Engineer: The target is a bacterial protein, a putative PIN family toxin component of a toxin-antitoxin system. Its sequence: MKIVLDTNVLISALFWHGLPHKLLRLIEKGTFTLCITTVLLEELRDVLSRPFFLSRIKERKTSCEELLAAILDMAELYPDKKIDSVIKNDPDDDKVLSCALVSGAKYIITGDPHLLKLKNWSDISILTPHQFLNLIK

The starting binder is a nanobody, numbered sequentially along the chain: QVQLVESGGALVQPGGSLRLSCAASGFTVSRSAMRWYRQAPGKEREWVAGMSGRRGRASYEDSVKGRFTISRDDARNTVYLQMNSLKPEDTAVYYCNVWRGREYWGQGTQVTVSS

A model of the two together, with the target as the first chain:
């Protein structure tokens, strides 16, 4: 089953214990297939380059390159695809919707209220980590 | 310095097969997001296949699924595209691409499928 995680869910999964981290562990096991695009990887890299995260990376004796490589190890890479804007004035949400469309993912996992208000889009379910993990029990 | 050199493009009859190579230097292919793109005359460059991570997870554009296979040789730091059942619409310049914080492109190799 193919899923998309937004950047904030991925960041939470990498740095904190919780439901996003549990979901990432299931992806590592092969329970789900994480789908990602170059645009989402660039967004992840930009966030990891912020001072707060750089200091966390240094404390863990790792690197931004190692974290990106770890994501690439568990993900399928898809091309960027232009789509018609779904949420006005939020092109960052279009990146997540586009990734799900081009990959054929059935779920988008996010905490973004703008995306969550869609509930379903183009046969893609949009859920929080909590909602998704409850659904698959 | 990141470099990508494609090779293996040729003239092939419809239904034929061809294997493209992308020799990479300046980085490790198994730790990178590697992709094949193609561009037909007068058209936009389009994604064909991608491969990422040490496990070598592959993905394909719908029109090439089942006909094309992306693979790599980590010891030679080289990525391949095996193209089977070639069609005239596969005629294009094929480009190797890597994402390492930004995109890097090779020079391309011409594939022509014609009677």
């Amino acid at each position: 089953m193919k899923i998309v995680l937004d950047t904030n869910v991925l960041i939470s999964a990498l740095f904190w214990h919780g439901l996003p981290h549990k979901l990432l562990r299931l992806i590592e096991k092969g329970t789900f297939t994480l789908c990602i695009t170059t645009v989402l990887l660039e967004e992840l890299r930009d966030v990891l380059s912020r001072p707060f995260f750089l200091s966390r990376i240094k404390e863990r004796k790792t690197s931004c390159e190692e974290l990106l490589a770890a994501i690439l190890d568990m993900a399928e890479l898809y091309p960027d695809k232009k789509i018609d804007s779904v949420i006005k004035n939020d092109p960052d949400d279009d990146k997540v919707l586009s990734c799900a469309l081009v990959s054929g993912a059935k779920y988008i996992i996010t905490g973004d209220p703008h995306l969550l208000k869609l509930k379903n889009w183009s046969d893609i379910s949009i859920l929080t980590p909590h909602q998704f993990l409850n659904l698959i029990k | 310095q990141v470099q990508l050199v494609e090779s293996g493009g040729a003239l092939v009859q419809p239904g034929g097969s061809l294997r493209l190579s992308c020799a990479a230097s300046g980085f490790t292919v198994s730790r990178s997001a590697m992709r094949w793109y193609r561009q037909a005359p007068g058209k936009e460059r389009e994604w064909v296949a991608g491969m990422s991570g040490r496990r070598g997870r592959a993905s394909y554009e719908d029109s090439v699924k089942g006909r094309f296979t992306i693979s790599r040789d980590d010891a030679r730091n080289t990525v391949y595209l095996q193209m089977n059942s070639l069609k005239p619409e596969d005629t294009a310049v094929y480009y190797c691409n890597v994402w390492r914080g930004r995109e890097y492109w090779g020079q391309g190799t011409q594939v022509t499928v014609s009677s």

How does it sit?

Analyst: All structures and binding outcomes here are computed, not measured. The binder's CDR2 lies along the target's Leu72 to Tyr78, where a helix leads into a strand. From CDR1, Arg31 pairs with target Glu66, while framework Trp47 rests on target Tyr78 and Pro79. In CDR3, Trp99 covers target Thr38, Leu41 and Glu42.

Engineer: Is binding lower or higher after R35I in CDR1?

Analyst: Much higher, as predicted, so this becomes the baseline. Arg35 hydrogen-bonds to target Thr38 and lies against Leu77. Isoleucine keeps only the leucine contact, and binder Arg31 gains a salt bridge to target Asp73. A nonpolar side chain probably suits that greasy neighbor better than a charge does.

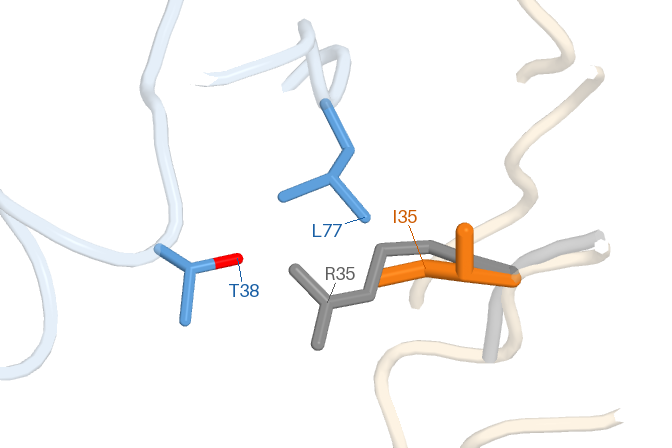
R35I beside target Thr38 and Leu77, with the old side chain gray, the new one orange and target residues blue. Only one of the repeated predictions is pictured each time, with dashes for its possible hydrogen bonds; a bond that most other predictions lack is treated as absent in the text.

Engineer: Tell me whether S32N, also in CDR1, affects binding.

Analyst: It seems to: predicted binding weakens sharply. Either residue only grazes target Leu72, but binder Arg31 loses its bridge to target Asp73. The loop may be disturbed, though the contacts hardly explain so large a drop.

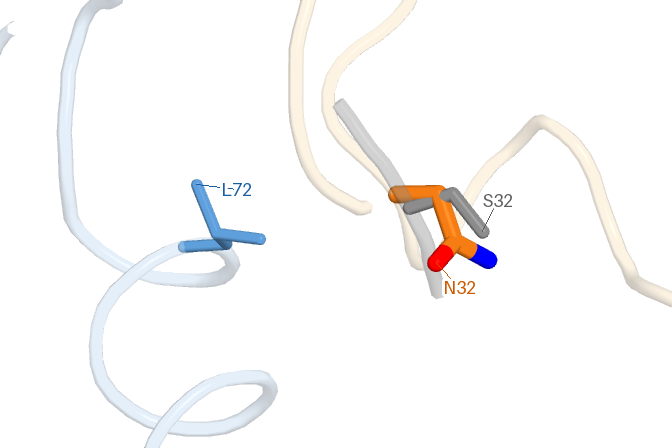
S32N beside target Leu72.

Engineer: What do R55H, R57N and S59T in CDR2 do to affinity?

Analyst: They lower it in the prediction. Arg55 touches target Glu28, Asp73 and Met74, whereas histidine just brushes Asp73. Asn57 trades a salt bridge with target Glu76 for a bond to Ala75's backbone, and Thr59 keeps serine's contacts. Removing two arginines from an acidic surface may be the cost.

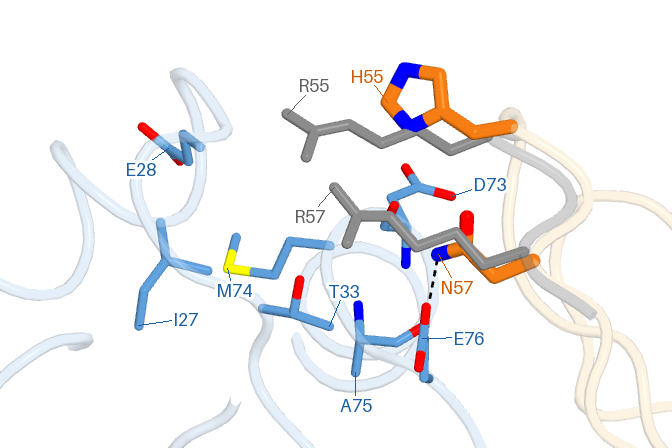
R57N and R55H near target Glu28, Asp73, Met74 and Glu76.

Engineer: Is binding lower or higher after G53D in CDR2?

Analyst: Far lower, by prediction, with no reliable pose. Gly53 sits just off target Leu72 and Asp73, so aspartate plausibly adds both crowding and charge repulsion.

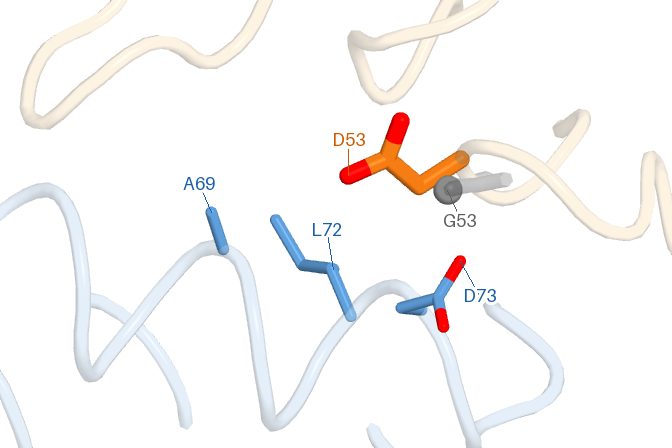
G53D near target Leu72 and Asp73.

Engineer: Tell me whether R31K, R55I and W99Y, one per CDR, affect binding.

Analyst: They seem to: modelled binding weakens greatly. Lys31 loses arginine's bridges to target Glu66 and Asp73, and Ile55 finds no stable partner. Tyr99 keeps target Leu41 and Glu42 but gives up Thr38 and Leu68. The blame can't be apportioned.

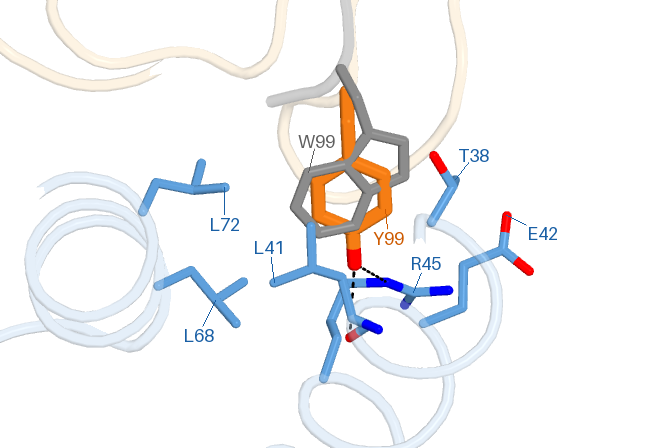
W99Y among target Thr38, Leu41, Glu42 and Leu68.

Engineer: What does R31S alone do to affinity?

Analyst: It lowers the predicted affinity. Serine is short and uncharged, so the bridges to target Glu66 and Asp73 vanish. In this pose, arginine's reach and charge appear useful.

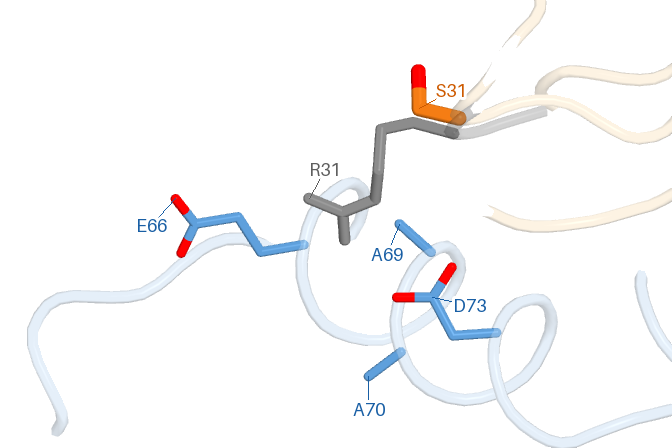
R31S near target Glu66 and Asp73.

Engineer: Is binding lower or higher after A33F in CDR1, with R54K and S59L in CDR2?

Analyst: The prediction is much lower, and the pose becomes uncertain. In the baseline, Ala33 nestles against target Leu72, Arg54 pairs with Asp73, and Ser59 bonds to Leu77's backbone. Phenylalanine may be too bulky there, but no change is isolated.

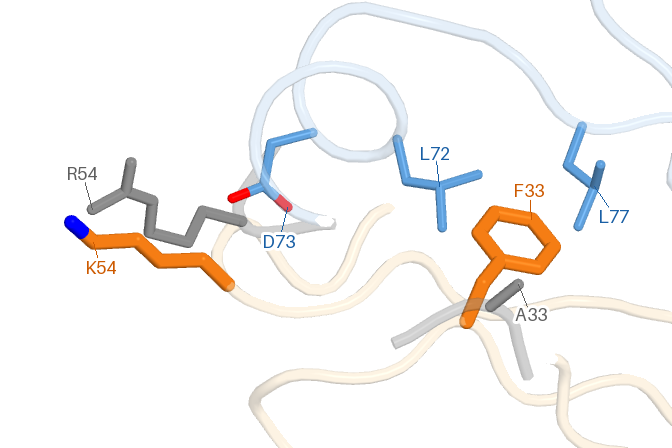
A33F and R54K near target Leu72, Asp73 and Leu77.

Engineer: Tell me whether I35R, with R100Y and G101L in CDR3, affects binding.

Analyst: Apparently so: computed binding weakens. Arg35 regains its bond to target Thr38. Tyr100 replaces a salt bridge to target Glu65 with a hydrogen bond and packing, and Leu101 also touches Glu65. Undoing the earlier gain at 35 could be explanation enough.

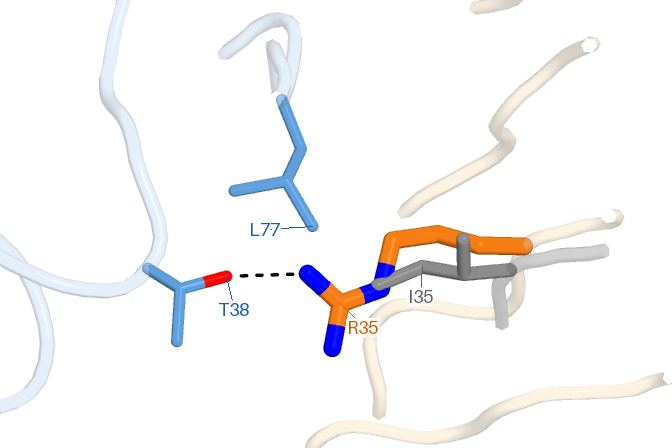
I35R beside target Thr38 and Leu77.

Engineer: What do R31K and A33G in CDR1, plus R100L in CDR3, do to affinity?

Analyst: They cut the expected affinity steeply. Lys31 again misses target Glu66 and Asp73, Gly33 scarcely reaches Leu72, and Leu100 abandons Glu65. Charge pairing and nonpolar packing are lost together.

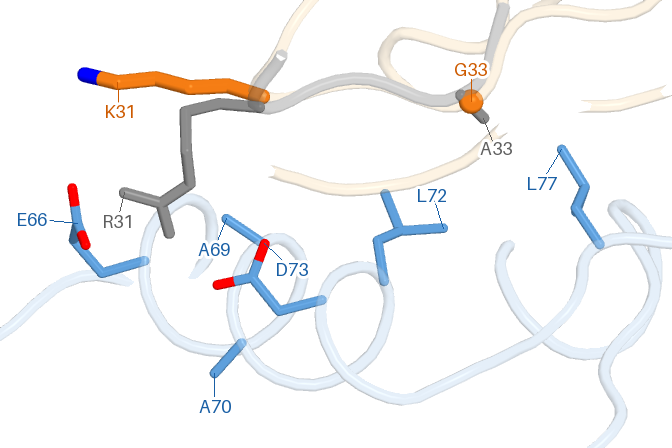
R31K and A33G near target Glu66, Leu72 and Asp73.

Engineer: Is binding lower or higher after R54T in CDR2?

Analyst: Lower, as modelled. Threonine keeps the backbone hydrogen bond to target Asp73, but arginine's salt bridge and packing go. That suggests the side chain itself contributes.

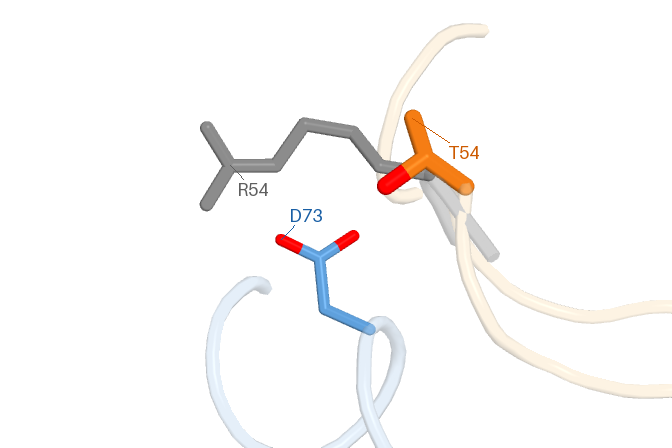
R54T beside target Asp73.

Engineer: Tell me whether S30Q and I35K in CDR1, with R57Y in CDR2, affect binding.

Analyst: They seem to: predicted binding falls a long way, and no dependable pose emerges. Ser30 only skims target Asp73. Lys35 would put a charge back beside target Leu77, and Tyr57 cannot form arginine's salt bridge with Glu76. Either could matter.

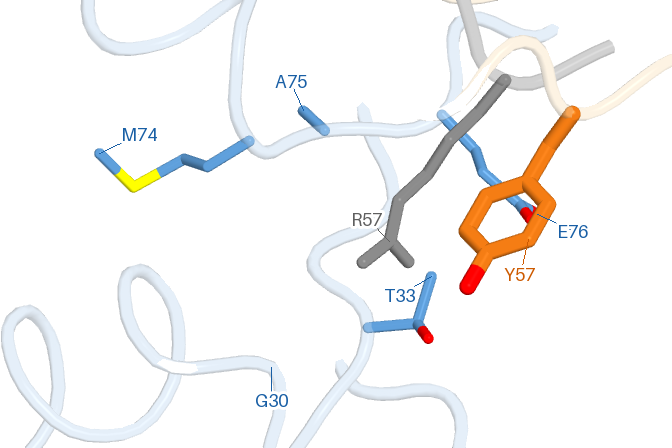
R57Y near target Thr33 and Glu76.

Engineer: What do R31W and S32M in CDR1, plus W99D in CDR3, do to affinity?

Analyst: They greatly reduce it in the prediction, leaving the placement unresolved. Arg31's charge disappears, and position 32 grows bulkier near target Leu72. Aspartate would replace a ring lying on target Leu41 and Leu68 with a negative charge near Glu42, probably a poor match.

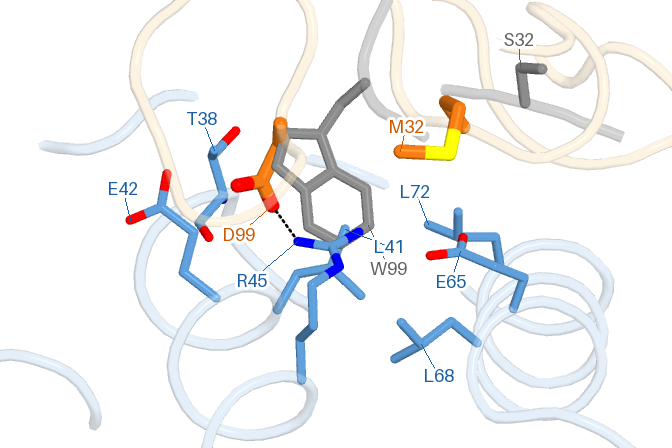
W99D and S32M near target Leu41, Glu42, Leu68 and Leu72.

Engineer: Is binding lower or higher after S52W, R54N and S59I, all in CDR2?

Analyst: Far lower, computationally. Trp52 spreads over target Leu72, Glu76 and Leu77, but Asn54 loses the Asp73 bridge and Ile59 the bond to Leu77's backbone. Binder Arg31's bridges and Ile35's packing go too, so the big ring may displace its neighbors.

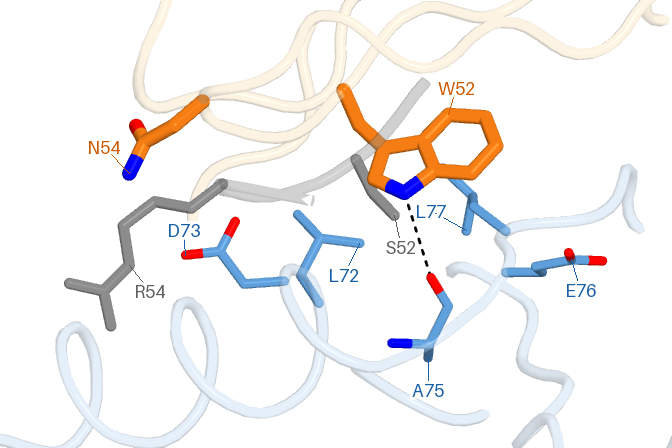
S52W and R54N near target Leu72, Asp73, Glu76 and Leu77.

Engineer: Tell me whether A33L, S52Y and W99N, one per CDR, affect binding.

Analyst: They don't appear to: predicted binding is about the same, so the baseline stays. The pose shifts, though. Leu33 moves from target Leu72 to Leu77, Tyr52 touches both, and Asn99 swaps tryptophan's broad packing for hydrogen bonds to Glu42 and Arg45. These gains may offset binder Arg31's lost bridges.

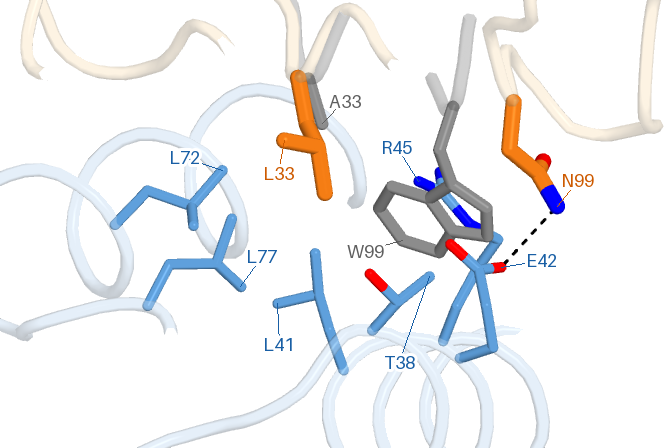
W99N and A33L near target Glu42, Arg45, Leu72 and Leu77, with the old binder laid onto the new pose.

Engineer: What do S32N in CDR1, with R55L and S59Y in CDR2, do to affinity?

Analyst: They raise the predicted affinity, making this candidate the baseline. The pose shifts. Leu55 leaves target Glu28, still lies against Asp73 and Met74, and bonds backbone to backbone with Asp73. Binder Gly53 does likewise with target Leu72. Tyr59 keeps serine's contacts and adds target Glu76, while framework Tyr37 reaches Pro79. Asn32 has no lasting contact, and binder Arg31 loses both bridges. Since S32N alone hurts, the CDR2 pair probably drives the gain, though neither is isolated.

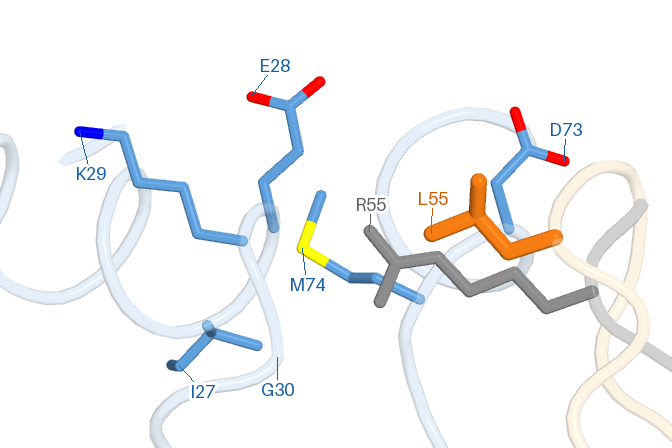
R55L near target Glu28, Asp73 and Met74.

Engineer: Is binding lower or higher after S52D, R57S and Y59K in CDR2?

Analyst: Much lower in the prediction, with no trustworthy pose. In the new baseline, Ser52 bonds to target Asp73's backbone, Arg57 to those of Ile27 and Glu28, and Tyr59 covers Glu76 and Tyr78. Aspartate may repel Asp73, serine lacks the reach, and lysine lacks the ring.

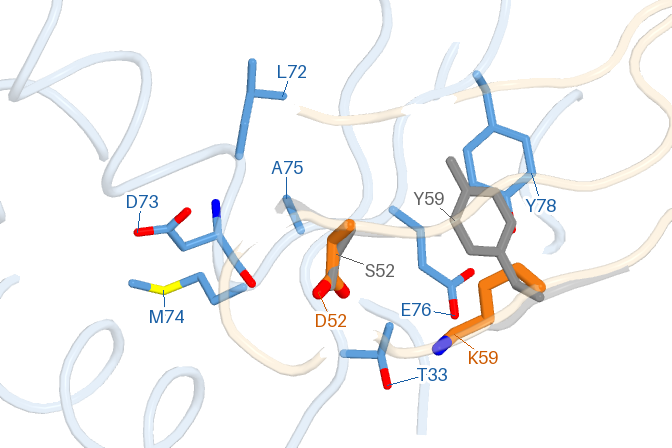
Y59K and S52D near target Asp73, Glu76 and Tyr78, with the variant laid onto the earlier design's pose.

Engineer: Tell me whether I35V in CDR1, with S52N and L55V in CDR2, affects binding.

Analyst: It seems so: modelled binding weakens. Asn52 keeps the bond to target Asp73's backbone, but Val35 hardly reaches Leu77, and Val55 loses Met74 and its backbone bond to Asp73. Both valines may simply be too short.

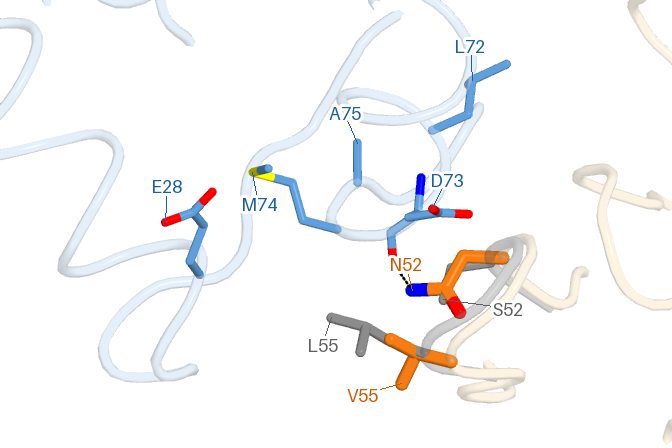
S52N and L55V near target Asp73 and Met74.

Engineer: Which design comes out best overall?

Analyst: The one carrying S32N, R35I, R55L and S59Y. Its interface is modelled with confidence, and it is predicted to bind far better than the start. Its sequence: QVQLVESGGALVQPGGSLRLSCAASGFTVSRNAMIWYRQAPGKEREWVAGMSGRLGRAYYEDSVKGRFTISRDDARNTVYLQMNSLKPEDTAVYYCNVWRGREYWGQGTQVTVSS

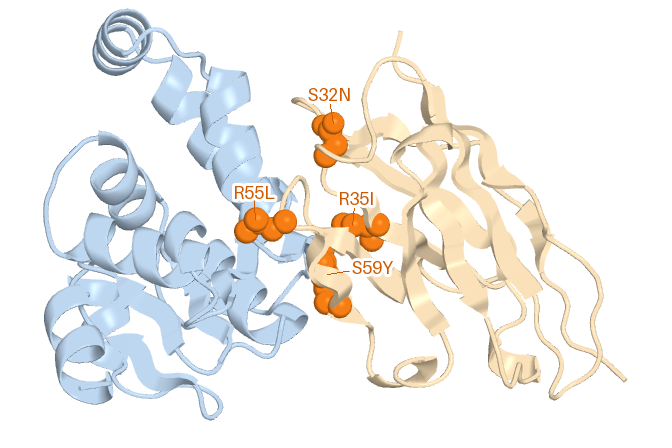
The final complex, with the target pale blue, the binder pale orange and side chains that differ from the start as orange spheres.

Engineer: So what does this target want from a binder?

Analyst: The predictions favor a close fit along the target's Leu72 to Pro79. On the binder, that means nonpolar Ile35 against target Leu77, Gly53 against the backbone, and Arg54 paired with target Asp73, each supported by a single change.

With less direct evidence, they favor binder Leu55 on target Met74, aromatic Tyr59 along the strand, and long Arg57 reaching the backbone of target Ile27 and Glu28. Framework Tyr37 and Trp47 cover target Pro79, and binder Trp99 lies on target Leu41, Leu68 and Leu72. Small residues at binder 33 and 52 fit this pose, though larger ones are tolerated in another. Binder Arg31 helps in the earlier pose, but its bridges are absent from the final one.

The predictions argue against acidic side chains near target Asp73, charge at binder 35, S32N on its own, and shortening the side chains at binder 35, 54 or 55.